Mutating a nanobody against a TlpA family protein disulfide reductase

Our target, a TlpA family protein disulfide reductase from Sphaerotilaceae, had this sequence: MDGGRWSLAPARGRPVLLNFWASWCEPCRAEMPSLELLAERHAAAGLEVLAVNFRETDAAIRRFLGVMPVSLPILRDADGGAAKAFGVRMFPTTVAIGRDGRVAWSAVGEADWTGALTRPWIAALLAG

Our starting binder was this nanobody: EVQLVESGGGLVQAGGSLRLSCVASGIKVGDSALAWYRQPPGNERDWVATIYKSLLAYADSVKGRFTVSRDNAKNTLYLQMNSLEPEDTATYYCWDFDNDIWGQGTLVTVSS

Folding the sequences together gives this model.
């Protein structure tokens, strides 16, 4: 984990999903498998799915991962600055960033990221 | 038979607010995946927002200004539009995902 020192500059030209989560958030945990599958399905198209942990320590995250493994890259938002910058007030929140580095859309609440409801949102993100 | 009827559109000055309603029949709004779309004059329909259970999704252009909600007792979907701008001028449609049913639309015109 990069301890909250990450930037979107290296991801420019690639669509990005930022999933804001915390270990105490049951709906966050419930949607994680579909996010992992989404990331696998669209890796060749350049989609990057990053799990941004809200204000938990490395030890707490590792302890949680020992119980529920997560294959997505995990970034720490240790001071909550990323959540504030993206206007994230509830969890889970997924923020979609297009290839141009701009936010395209956001979703609050649990979703099936491999389901039919979200498919047009993902397709639009990949196209743009 | 599923029907969706939008209302609440009209002329408003920039900076103003409107609340659109979409009255549903043939479905239960509380159990349905529903969306708002808008079609600016001479353009294609653009997605605005979706609500399904606890899921709320917004296009970035309206986030913070528009709020989708529902009233299950009235079987009605709402779109609260604040801080309106001339580029929000469009015909607004509600849409039922599962049945692929659209309403007839309600026109919103935002003047400068």
């Amino acid at each position: 984990m990069d301890g909250g020192r990450w930037s979107l500059a290296p991801a420019r030209g690639r669509p990005v999903l930022l999933n804001f989560w915390a270990s105490w958030c049951e709906p966050c945990r419930a949607e994680m498998p579909s996010l992992e599958l989404l990331a696998e399905r669209h890796a060749a198209a350049g989609l990057e799915v990053l799990a941004v942990n809200f204000r938990e320590t490395d030890a707490a995250i590792r302890r949680f991962l020992g119980v529920m493994p997560v294959s997505l890259p995990i970034l720490r938002d240790a001071d909550g600055g990323a959540a504030k910058a993206f206007g994230v007030r509830m969890f889970p929140t997924t923020v979609a960033i297009g290839r141009d580095g701009r936010v395209a859309w956001s979703a609050v609440g649990e979703a099936d990221w491999t389901g039919a409801l979200t498919r047009p949102w993902i397709a639009a993100l990949l196209a743009g | 038979e599923v029907q969706l009827v939008e209302s609440g559109g009209g002329l408003v000055q920039a900076g103003g607010s409107l609340r659109l309603s979409c009255v549903a029949s043939g479905i239960k709004v509380g159990d349905s995946a529903l969306a708002w779309y808008r079609q600016p004059p001479g353009n294609e329909r653009d997605w605005v927002a979706t609500i399904y259970k606890s899921l709320l999704a917004y296009a970035d252009s309206v986030k913070g200004r528009f709020t989708v909600s529902r009233d299950n007792a009235k079987n009605t979907l709402y779109l609260q539009m604040n801080s309106l701008e001339p580029e929000d001028t469009a015909t607004y449609y509600c849409w039922d995902f599962d049945n692929d049913i659209w309403g007839q639309g309600t026109l919103v015109t935002v003047s400068s």

We numbered each chain sequentially, without an antibody numbering scheme. None of these binders was made or tested, so every structure and binding effect was a prediction.

The site comprised a target strand from Ala104 to Val108, its flanking loops, and the helical residues Phe86, Ala116, Leu117 and Trp121. The binder lay along that strand, with backbone hydrogen bonds from its Leu56, Tyr58 and Asp60 to the target's Val108, Ser106 and Ala104. Binder residues Trp47, Thr50, Leu55 and Ala57 gathered around the target's Trp121, while Ala33, Tyr52 and Phe97 met its Leu117. Each trial mutated the parent, meaning the best binder up to that point.

Trial 1. Against the target, T50R/S54D/F97I made for a worse predicted binder. In the parent, Thr50 of CDR2 rested on the target's Trp121, Ser54 grazed its Val108 to Glu110, and Phe97 of CDR3 covered its Ala116 and Leu117. The variant had no reliable pose, so its contacts were unknown. A long, charged arginine may have fitted poorly beside the tryptophan.

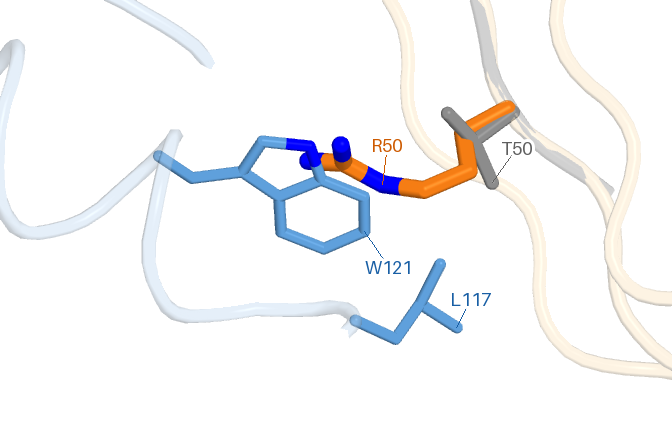
T50R overlaid on the parent's pose near target Leu117 and Trp121, with the old side chain gray, the new one orange and target residues blue. These views use one predicted model apiece and draw its polar contacts as dashes; the discussion ignores those that don't recur across predictions.

Trial 2. By the calculations, T50I/L56S/F97L appeared to compromise binding. Isoleucine removed the hydroxyl of Thr50 next to the target's Trp121, and leucine replaced the ring against its Ala116 and Leu117. Serine could in principle have kept Leu56's backbone bond to target Val108, but it favors strands less. No dependable pose emerged to separate these possibilities.

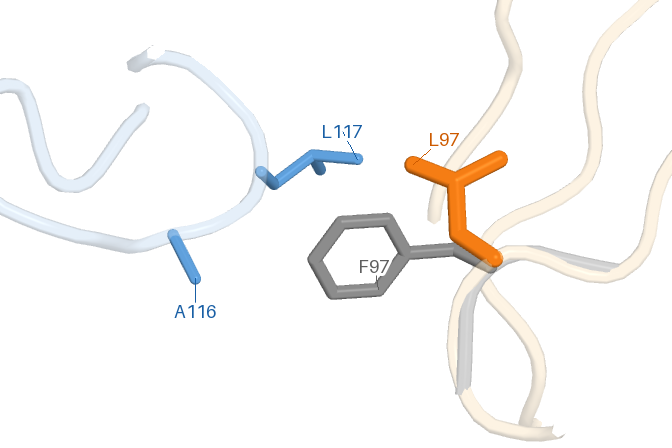
F97L overlaid on the parent's pose, with target Ala116 and Leu117.

Trial 3. The predicted binding call for S54T/F97L was a loss. Threonine added a methyl group at the fringe of the interface, and leucine again replaced the ring on the target's Ala116 and Leu117. The variant could not be placed with confidence, and the old contacts did not explain why such mild changes mattered.

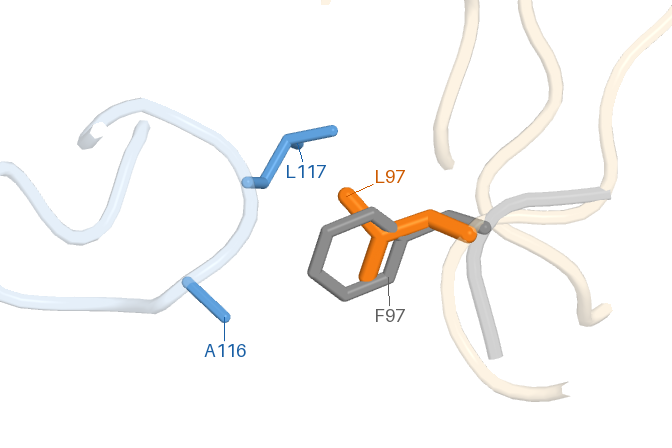
F97L beside target Ala116 and Leu117.

Trial 4. In this binder, Y52F/L55F reduced predicted binding. In CDR2, Tyr52 had leaned on the target's Leu117, and Leu55 on its Ala111 and Trp121. The binding geometry became uncertain, though both new residues were hydrophobic. Perhaps the tyrosine hydroxyl mattered, or position 55 needed leucine's particular shape.

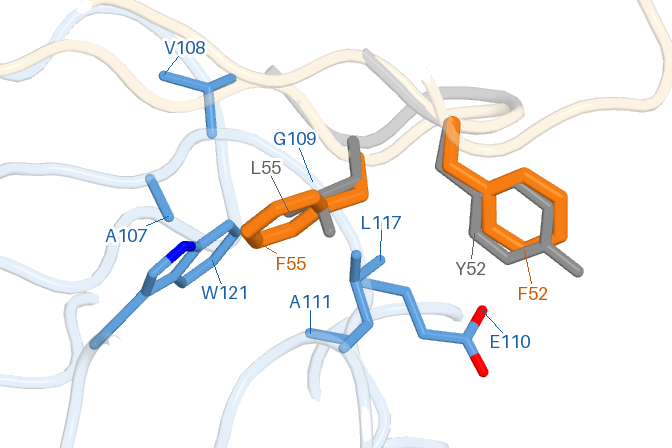
L55F and Y52F overlaid on the parent's pose, near target Ala111, Leu117 and Trp121.

Trial 5. S54L/F97V made for a worse binder in the model. A larger, greasy residue replaced the serine beside the target's Gly109 and Glu110, while a short valine replaced the ring on its Ala116 and Leu117. Without a trustworthy pose, we could not assign the loss to either.

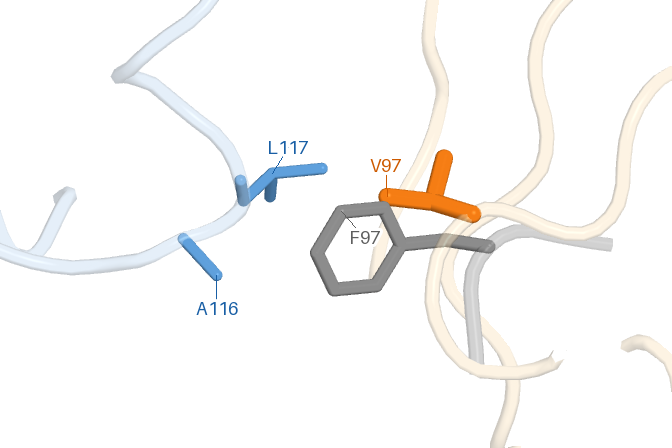
F97V beside target Ala116 and Leu117.

Trial 6. A33G/L56F/Y58F appeared to compromise predicted binding. Glycine removed the CDR1 methyl group that had touched the target's Leu117. The phenylalanines replaced residues whose backbones bonded to its Val108 and Ser106. No clear pose remained, and either the missing methyl or a disturbed strand pairing could have contributed.

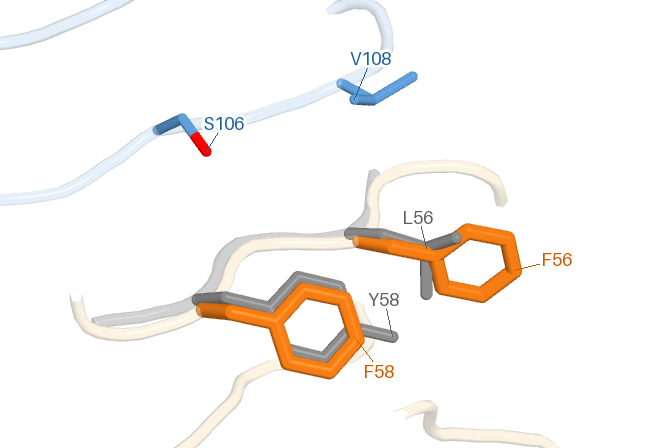
L56F and Y58F overlaid on the parent's pose, with target Ser106 and Val108.

Trial 7. The computed call for S54A/F97H was a gain, and this variant became the parent. His97 kept phenylalanine's contacts with the target's Ala116 and Leu117 and added a hydrogen bond to the Ala116 backbone. Ala54 still brushed target Val108 and Gly109 but no longer Glu110. A ring able both to pack and to hydrogen-bond plausibly suited this spot, although the two mutations were not separated.

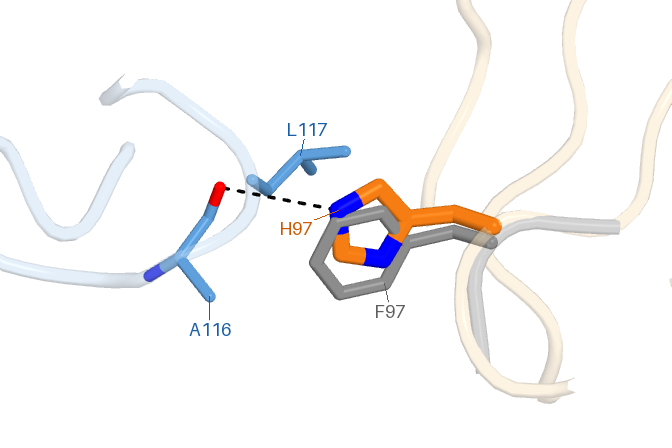
F97H beside target Ala116 and Leu117.

Trial 8. A33D/L55I sharply reduced predicted binding. Aspartate put a charge where Ala33 had met the target's hydrophobic Leu117, which was probably costly. Isoleucine moved the branch point of the side chain that had fitted against target Ala111 and Trp121. The model found no convincing arrangement for the complex.

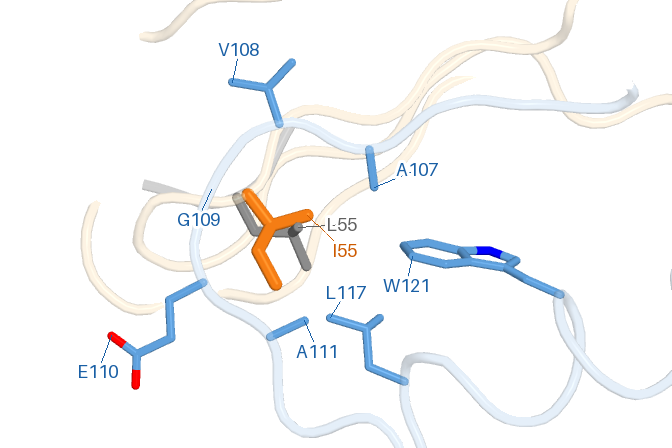
L55I overlaid on the parent's pose, near target Ala111, Leu117 and Trp121.

Trial 9. Against the target, A54Y/A57R/Y58K made for a far worse predicted binder, with no reliable pose. Ala57 had tucked against the target's Ala107 and Trp121, between two binder residues that paired with the strand. Arginine there might have pried the backbones apart. The bulky Tyr54, or lysine at the position bonded to target Ser106, could also have contributed.

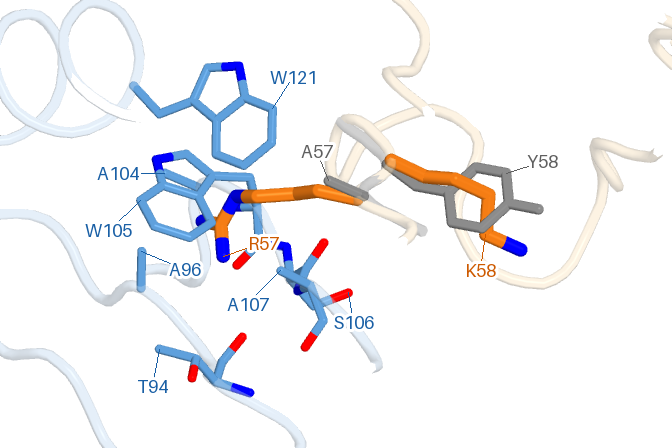
A57R and Y58K overlaid on the parent's pose, near target Ser106, Ala107 and Trp121.

Trial 10. By the calculations, G30S/A54S/L56I appeared to boost binding, and we carried all three forward. Position 30 in CDR1 had no steady target contact before or after. The restored Ser54 regained a light touch on target Glu110, and Ile56 kept the backbone bond to target Val108. The contacts hardly explained the gain, though a beta-branched isoleucine may have steadied the binder's strand.

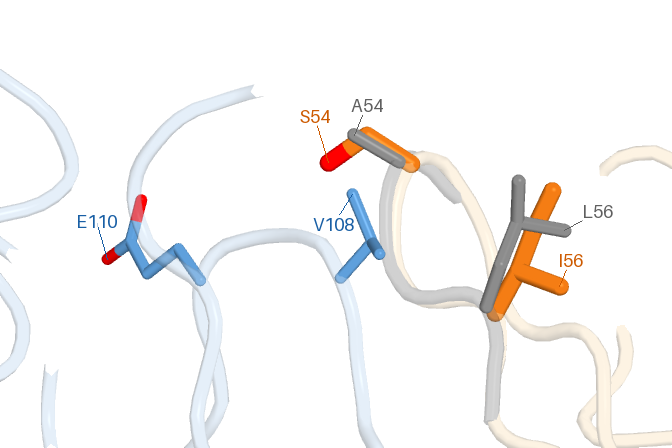
L56I and A54S, with target Val108 and Glu110.

Trial 11. The predicted call for Y58R/A59E was a gain, giving us a new parent. Arg58 preserved the backbone bond to the target's Ser106, and Glu59, like alanine, only skimmed its Ala104 and Trp105. The binder's framework Lys63 actually lost its hydrogen bond and packing with target Ser106. These contacts did not account for the improvement, but they showed that the strand pairing could accommodate charged side chains here.

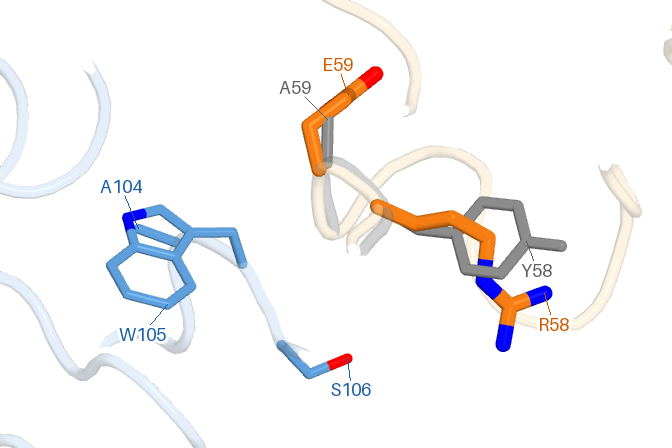
Y58R and A59E, with target Ala104, Trp105 and Ser106.

Trial 12. In this binder, Y52L/A57M greatly reduced predicted binding and left the pose unresolved. Leucine took away the ring that had met the target's Leu117, and methionine lengthened the side chain facing its Ala107 and Trp121. Since methionine is uncharged, size looked like a possible problem at position 57.

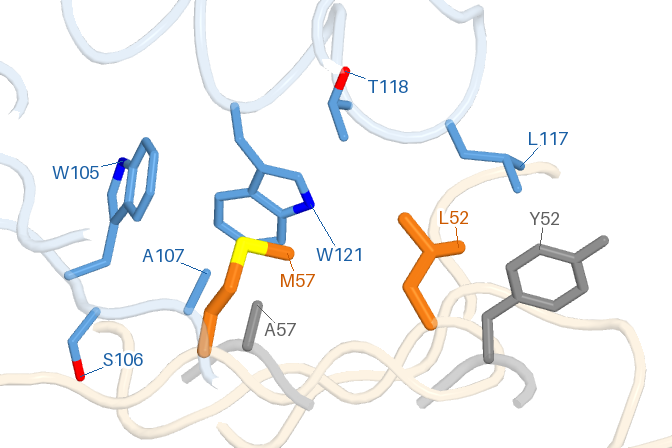
A57M and Y52L, near target Ala107, Leu117 and Trp121.

Trial 13. I56F/A57L/E59Y made for a much worse binder in the model. All three lay along the target strand, where Ile56 had bonded to Val108, Ala57 had met Ala107 and Glu59 had grazed Ala104 and Trp105. No credible pose survived. Crowding at 57 again fitted the result, although phenylalanine at 56 had also featured in an earlier loss.

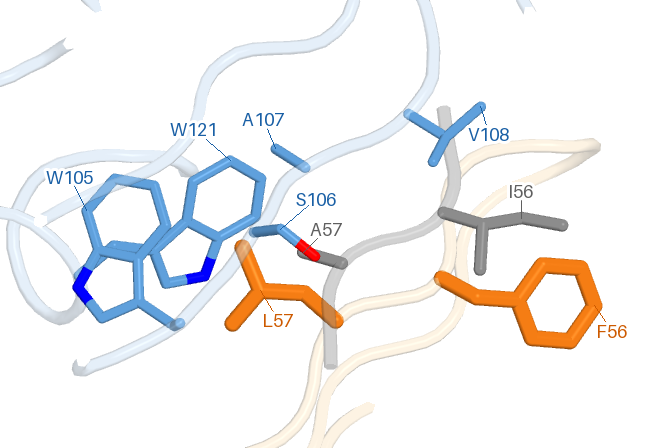
A57L and I56F, near target Ala107, Val108 and Trp121.

Trial 14. S54T/I56M appeared roughly neutral for predicted binding, so the parent stayed. Met56 retained the backbone bond to the target's Val108, which needed no particular side-chain atom. Thr54 brushed target Val108 and Gly109 and dropped the faint Glu110 contact. Both positions evidently allowed some variation.

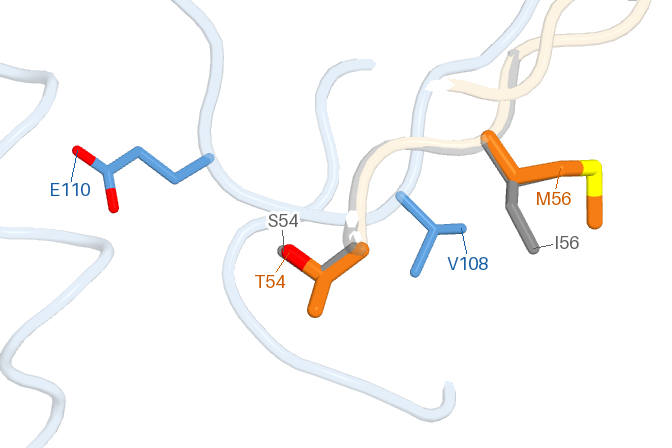
I56M and S54T, with target Val108 and Glu110.

Trial 15. The computed call for T50K/L55R/H97W was a heavy loss. In this parent, Thr50 touched both Leu117 and Trp121 of the target, and Leu55 lay on its Ala111 and Trp121. Two long, positive side chains probably suited that nonpolar patch badly. Tryptophan also enlarged the ring facing target Ala116 and Leu117, and we had no firm pose to apportion the damage.

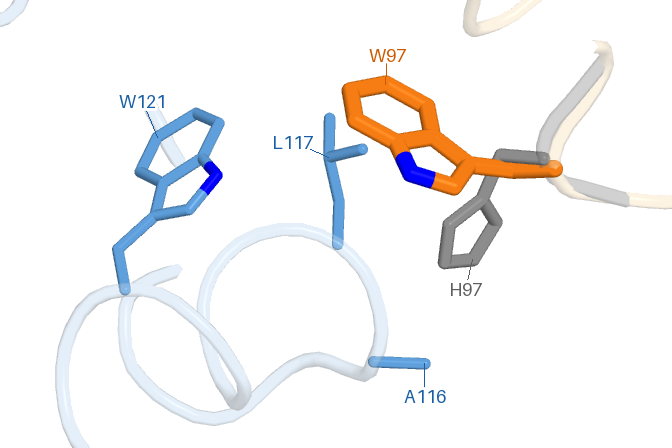
H97W overlaid on the parent's pose, with target Ala116, Leu117 and Trp121.

Trial 16. Y52W/A57Y strongly reduced predicted binding, and the complex could not be modelled reliably. Tryptophan added bulk against the target's Leu117, while tyrosine put a whole ring where a methyl had met its Ala107 and Trp121. Every enlargement of Ala57 had now accompanied a large loss, suggesting a tight space, though none was made alone.

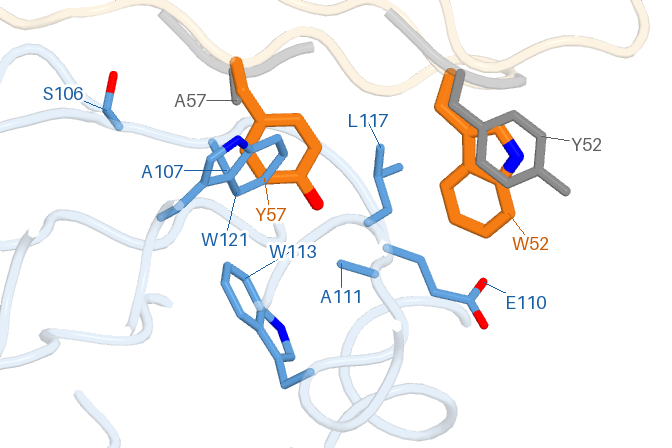
A57Y and Y52W overlaid on the parent's pose, near target Ala107, Leu117 and Trp121.

Trial 17. S54N/R58Q/H97V made for an essentially unchanged predicted binder, and the parent stayed. Asn54 remained peripheral, and Gln58 kept the backbone bond to the target's Ser106. Val97 held on to target Leu117 but lost Ala116. A ring at 97 was therefore dispensable in this background, even though valine had been part of the loss in trial 5.

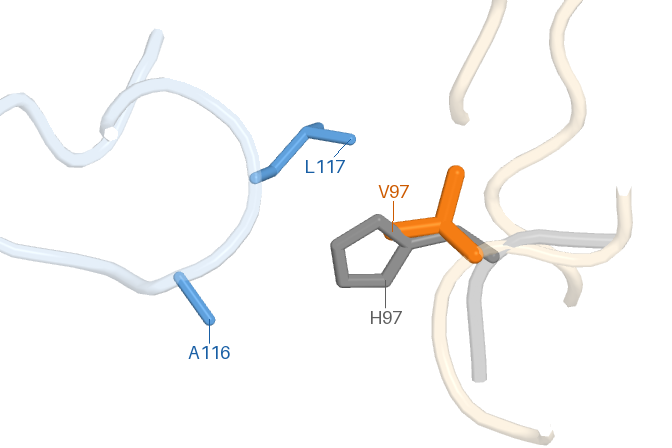
H97V beside target Ala116 and Leu117.

The best design overall came from trial 11 and carried G30S/L56I/Y58R/A59E/F97H relative to the start. It was predicted to bind far better than the starting nanobody, with moderate confidence in the interface. His97 still packed against the target's Ala116 and Leu117, but the hydrogen bond seen in trial 7 was no longer apparent.

The final sequence was: EVQLVESGGGLVQAGGSLRLSCVASGIKVSDSALAWYRQPPGNERDWVATIYKSLIAREDSVKGRFTVSRDNAKNTLYLQMNSLEPEDTATYYCWDHDNDIWGQGTLVTVSS

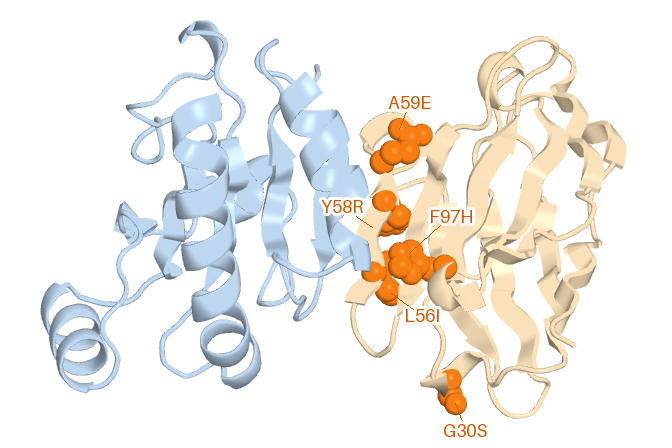
The whole final complex, with the target pale blue, the binder pale orange and side chains differing from the start as orange spheres.

So what did this target want? The predictions favored backbone pairing from binder positions 56, 58 and 60 to the target's Val108, Ser106 and Ala104. Isoleucine or methionine served at 56, and arginine or glutamine at 58. Small or polar residues were tolerated at the peripheral position 54, and glutamate at 59. Binder residues Trp47, Asp60 and Lys63 also made contacts but were never varied.

Around the target's Leu117 and Trp121, the predictions favored a close, uncharged fit: Ala33, Thr50, Tyr52, Leu55 and Ala57 on the binder, with histidine at 97, or valine in one background. They argued against enlarging Ala57, placing charges at 33, 50 or 55, and even conservative swaps at 52 and 55. Because every trial combined mutations, these preferences were inferred from patterns across the variants.